# Designing a minibinder against 3-phosphoshikimate 1-carboxyvinyltransferase

How can a small protein cover a greasy patch and also satisfy the polar groups around it? This site combines helices rich in leucine and alanine, several arginines, and a strand whose backbone offers hydrogen bonds. The target is a gammaproteobacterial 3-phosphoshikimate 1-carboxyvinyltransferase, possibly just one domain of it. The 77-residue binder meets it with two helices, a short strand and loops. All structures and effects on binding here are computed, not measured.

Target sequence: MKFDGIPDVTTHRTRRGHREPARFESVSNRALLLAALARGTTVLTNLLDSDDVRHMLNALSALGVQYTLSADRTRCEVTGNGGPLRSAAALELFLGNAGTAMRPLAAALCLGSNDIVLTGEPRMKERPIGHLVDALRQGGAQIDYLEQENYPPLRLRGGFQGGNVEVDGSVSSQFLTRC

Starting binder: MSERERDERLLRRYRAIAKILIHEGSEFRLSPKEREQLERLAERYVERAARRRRGGGRREFRLGLDPDEDEDEDEER

Folding the sequences together gives this model.
């Protein structure tokens, strides 16, 4: 039993003024995923120890990515795949509430020939993902919404070829790519 | 399709995905240094696809920055 003894993080703000936790989770998870795709070994330090990052690491393990994590979970040595991540069989990845894992994984797993379900806790299913899916589909990705349109869970079956991938410019300035 | 054409198609697909990986999940602005770190990570895949070298050695990246220290930055401009 430890929940009642934990200081209220909001009153402490944990190094107030430093980094937003969600931003660091996003940087950590994108770095882990890029390291998994890369050729060679990547050592990431200053990795955030959070539930979102733990979900990404679990997903990478399920996808066959080899890594060694330090005891305090802030240093991770990743053996890159040197190419698209693949699953030999249909796979379901449960990502909890880790939106910072859901979106990058949805993109990266469209490179390979896969059959993967990305799902999570009920709150995850309330977070819209339609703009990303629209962009990926414009590039050829085969993606199904399993419950509610524009929301996780998603079924990913690869197929992304690239090309002119444009989405609504007013909303997708982060997604706008020119190939 | 020749093998060279296959490799070029793979590289284009990866480049598109890498841009999404670096920019998509950011509802927050990445610092220039964070963006550069992610771009350097993405280069390791691209180097392989280009087939020019053995590539893929061991590299270390320190993620993020000490907060506030970079926000005290000295603007070069």

Each round mutates the working design, the best binder so far, and is judged against it.

## 1. Glu60Ala + Arg62Asn + Leu65Phe

Predicted engagement of the target by this variant is essentially unchanged. On the binder's strand, Ala60 gives up a salt bridge to target Arg75 and most of its packing. In exchange, Asn62 hydrogen-bonds to target Asn46, and Phe65, in the following loop, rests on target His12. Gains and losses may cancel. The starting binder remains the working design.

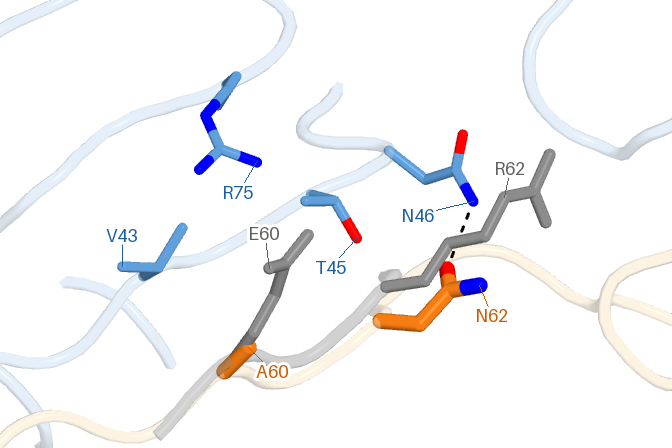
Glu60Ala and Arg62Asn near target Val43, Thr45, Asn46 and Arg75, with old side chains gray, new ones orange and target residues blue. The close-ups each come from a single predicted structure, whose polar contacts are dashed; the text goes by what most predictions agree on, which may be fewer bonds.

## 2. Arg13His + Arg44Lys + Arg54Gln

These mutations probably impair binding, the model suggests. Arg13, in the first helix, hydrogen-bonds to the backbone of target Leu111 and Phe160; Arg44, in the second, does likewise with target Arg39 and Thr41. Neither replacement keeps a steady contact, perhaps for want of arginine's reach and multiple donors. Loop residue Gln54 merely grazes the target, and the binder shifts. The set is discarded.

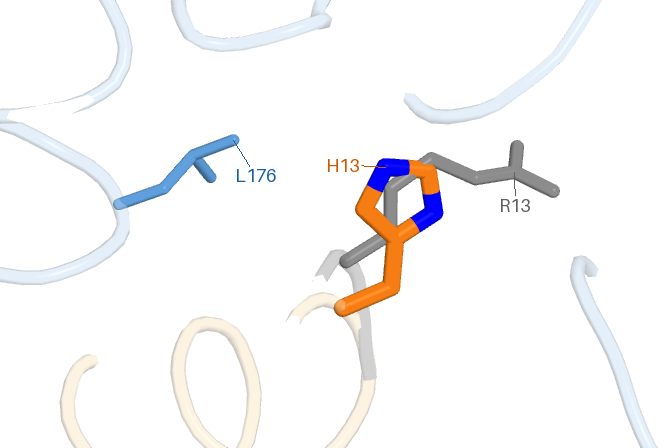
Arg13His and target Leu176, with the old binder overlaid on the new pose.

## 3. Lys19Tyr

With Lys19Tyr, the binder's predicted hold on the target stays about the same. This first-helix position trades packing on target Thr177 for packing on target Ser173 and Leu176. The ring finds new neighbours without evident benefit, so Lys19 stays.

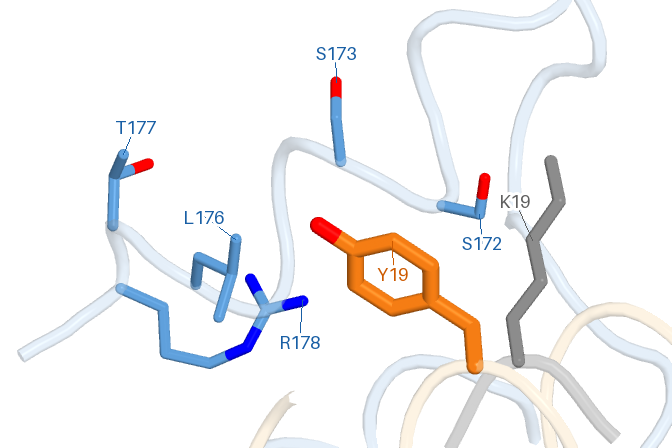
Lys19Tyr beside target Ser173, Leu176 and Thr177.

## 4. Leu30Val + Arg58Gln + Glu60Asp

Modelled engagement of the target wanes. All three side chains get shorter. Val30, in the loop between the helices, hardly reaches target Arg30, against which leucine packs. Gln58 and Asp60 lose their salt bridges to target Glu77 and Arg75, respectively, along with close packing on the target strand, and the binder moves. Their combined loss of reach may be responsible, and none is kept.

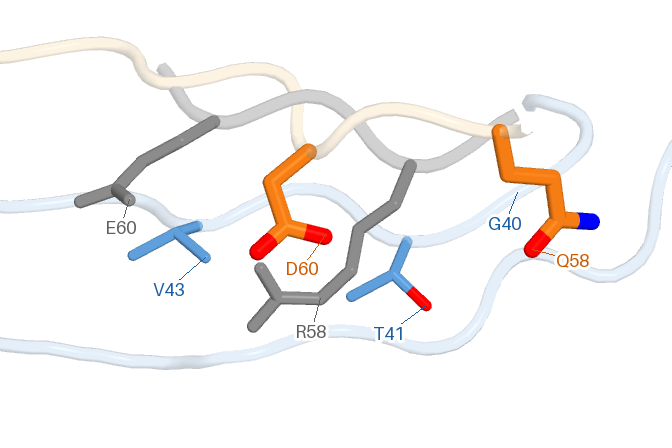
Glu60Asp and Arg58Gln near target Gly40, Thr41 and Val43, with the old binder overlaid on the new pose.

## 5. Tyr45Phe

Tyr45Phe is predicted to improve binding. In the second helix, tyrosine lies against target Gly82 and Gly83. Phenylalanine keeps the Gly83 contact and adds target Leu37 and Leu111. Removing the hydroxyl plausibly lets the ring settle among these leucines without burying a polar group. Binder Ile20 also gains packing on target Leu136 and Phe160. This variant becomes the working design.

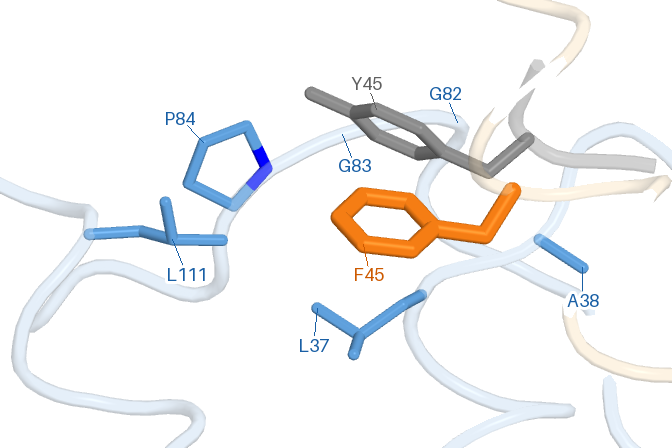
Tyr45Phe among target Leu37, Gly82, Gly83 and Leu111.

## 6. Gly25Trp + Glu34Trp + Gly57His

With these mutations, the binder's computed hold loosens. Loop residue Trp25 adds packing on target Ser26, Val27 and Arg30. However, Trp34 in the second helix cannot keep glutamate's salt bridge to target Arg23, and His57 loses glycine's backbone hydrogen bond to target Thr41. Extra bulk seems a poor substitute for these polar pairings, and the set is dropped.

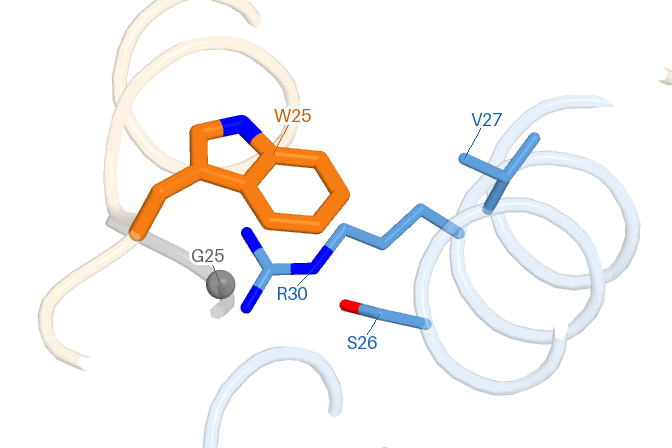
Gly25Trp against target Ser26, Val27 and Arg30, with the old binder overlaid on the new pose.

## 7. Ile17Met

Predicted engagement by the Ile17Met variant persists at about the same level. Both side chains reach from the first helix to target Leu111 and Phe160. Flexible methionine adds target Ala107 and Ala108, but binder Leu21 loses target Arg30 and Leu33 while gaining Ala108. Packing appears merely redistributed, so Ile17 remains.

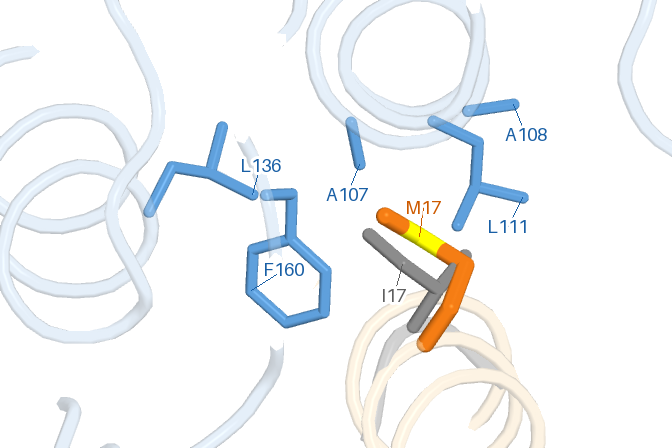
Ile17Met among target Ala107, Ala108, Leu111 and Phe160.

## 8. Glu34Lys + Leu63Val + Asp72Glu

This trio is predicted to impair binding severely. Lys34 replaces the salt bridge to target Arg23 with a potentially repulsive positive charge. Just past the binder's strand, Val63 picks up target Phe24 but loses packing on target Ala31 and a backbone hydrogen bond to target Asn46. Position 72 makes no steady contact either way. The first two mutations are the likelier causes, though they cannot be separated. All are rejected.

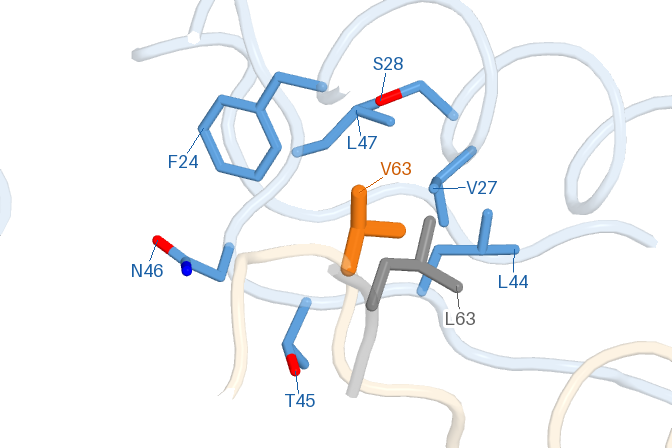
Leu63Val near target Phe24, Ser28, Leu44, Asn46 and Leu47.

## 9. Ser31Asn + Ala42His + Arg53Glu

Here the binder's modelled hold slackens. Ala42, in the second helix, fits against target Leu34, whereas histidine only brushes it and the binder changes position. A large polar ring may not suit so close a fit. Loop positions 31 and 53 have little contact before or after. The working design stands.

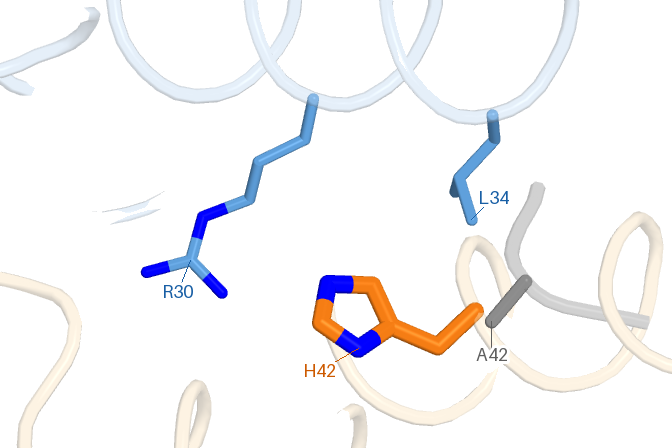
Ala42His near target Arg30 and Leu34, with the old binder overlaid on the new pose.

## 10. Ile17Val + Glu24Leu + Ser31Gln

Computed engagement of the target is much as before. Val17 retains target Leu111 and Phe160 and adds Ala108. Loop residue Leu24 removes a negative charge near target Asp168 and packs on target Arg103, Pro104, Leu132 and Cys179, while Gln31 stays peripheral. Binder Ile20, however, loses its packing on target Leu136 and Phe160, which may offset the gains. Nothing is carried forward.

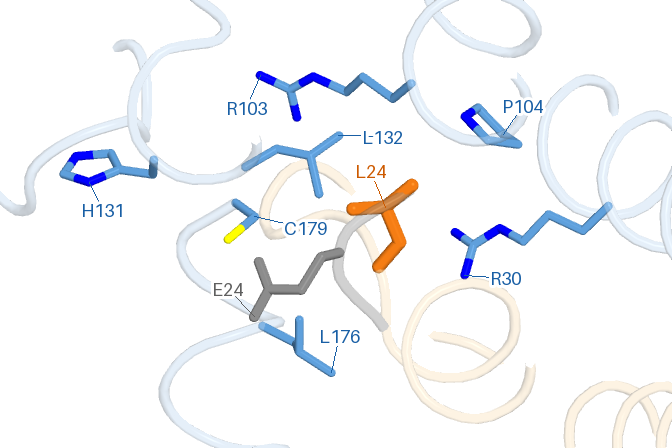
Glu24Leu among target Arg30, Arg103, Pro104, Leu132 and Cys179.

## 11. Phe28Val + Arg58Gly + Glu69Ala

The model suggests that these mutations probably weaken binding. Loop residue Phe28 covers target Ala22 and Arg23, but the smaller valine reaches only Arg23. Gly58 has no steady contact, and neighbouring Gly57 loses its backbone bond to target Thr41 as the binder shifts. Added flexibility just before the strand could contribute. Position 69 has almost no contact to lose. The set is abandoned.

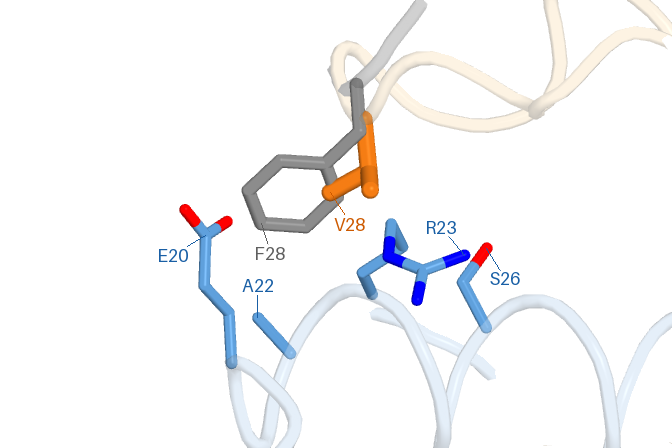
Phe28Val beside target Ala22 and Arg23.

## 12. Arg59His

With Arg59His, the predicted hold loosens. This strand residue keeps its backbone hydrogen bonds to target Thr41 and Val43, so its own contacts do not explain the result. The effect may be indirect: in the second helix, Leu41 and Ala42 lose packing, and Arg44 swaps a hydrogen bond to target Thr41 for one to Thr42. Arg59 is retained.

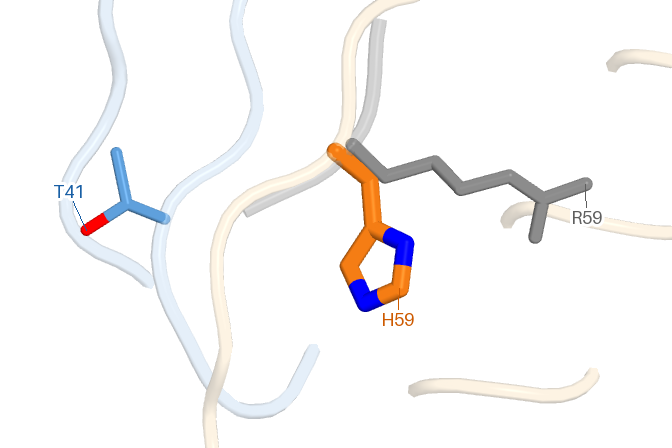
Arg59His next to target Thr41.

## 13. Arg29Lys

Modelled engagement by the Arg29Lys variant scarcely changes. This loop residue keeps its charge but loses a backbone hydrogen bond to target Arg23, which apparently matters little. The working design keeps Arg29.

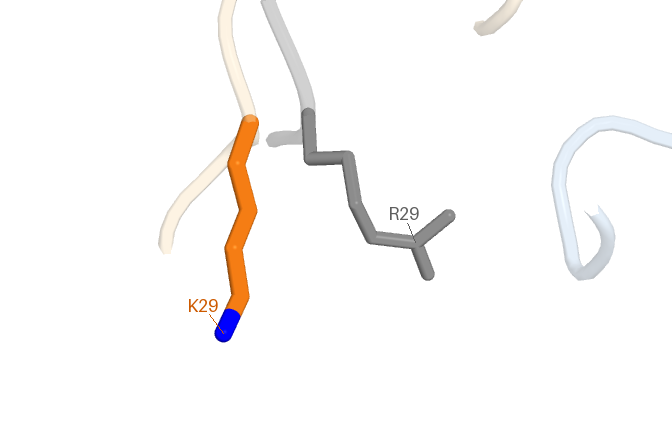
Arg29Lys, with no target residue near enough to be drawn.

## 14. Ser26Gly + Ala49Thr + Arg58Pro

These loop mutations are expected to improve binding. Gly26 gives up a hydrogen bond to target Ser26, while nearby binder Glu24 gains a salt bridge and a backbone hydrogen bond to target Arg30. Thr49 packs against and hydrogen-bonds to target Arg39, where alanine has no steady contact.

Pro58 sheds both the salt bridge to target Glu77 and the like-charge approach to target Arg75. Unlike glutamine or glycine in earlier rounds, it still packs on target Thr41, and it may stiffen the entry to the strand. No mutation can be credited alone, and all three join the working design.

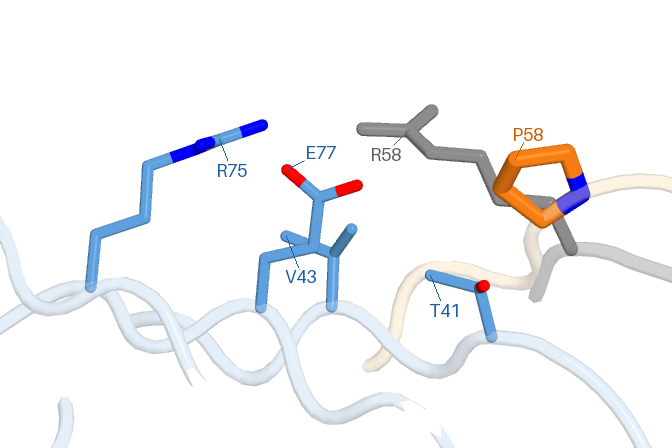
Arg58Pro near target Thr41, Val43, Arg75 and Glu77.

## 15. Phe28Trp + Ser31Asp + Leu38Asn

With this set, the predicted hold loosens sharply. Leu38, in the second helix, packs on target Arg30, Ala31 and Leu34; polar asparagine keeps only Arg30. Trp28 loses phenylalanine's contacts, and Asp31 remains marginal. The binder shifts, and its Glu24 parts from target Arg30. Losing nonpolar contact in two places is a plausible cause, and the variant is rejected.

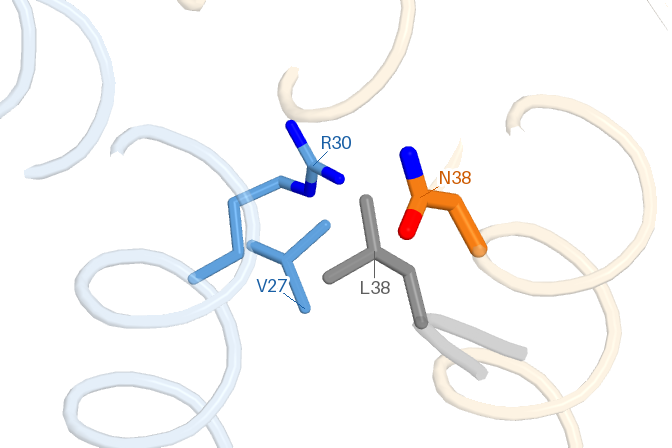
Leu38Asn near target Val27 and Arg30, with the old binder overlaid on the new pose.

## What the target asks of a binder

The best design comes from round 14 and carries Ser26Gly + Tyr45Phe + Ala49Thr + Arg58Pro. Its interface is modelled with confidence, and it is predicted to bind far better than the starting binder.

Final binder: MSERERDERLLRRYRAIAKILIHEGGEFRLSPKEREQLERLAERFVERTARRRRGGGPREFRLGLDPDEDEDEDEER

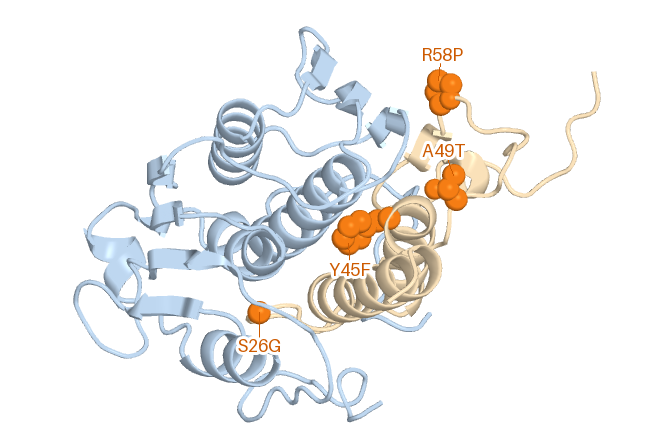
The final complex, with the target pale blue, the binder pale orange and side chains that differ from the start as orange spheres.

The predictions favor a nonpolar core, with binder Ile17, Leu21, Leu38, Leu41 and Phe45 covering the surface around target Leu34, Leu37 and Leu111. Phenylalanine over tyrosine at 45 is the only gain traced to a single mutation, while position 17 also accepts methionine or valine. Binder Phe28 and Leu63 extend the packing, and residues 59, 61 and 63 pair through their backbones with the target strand.

Around this core, the predictions favor binder Arg13 and Arg44 against target backbone, Glu24 and Glu34 facing target arginines, and Gly26, Thr49 and Pro58 as a group. They disfavor histidine at 59. On the weaker evidence of combined mutations, they also argue against a polar residue at 38, bulk at 42, shortening Leu63, replacing Phe28 and losing the negative charge at 34.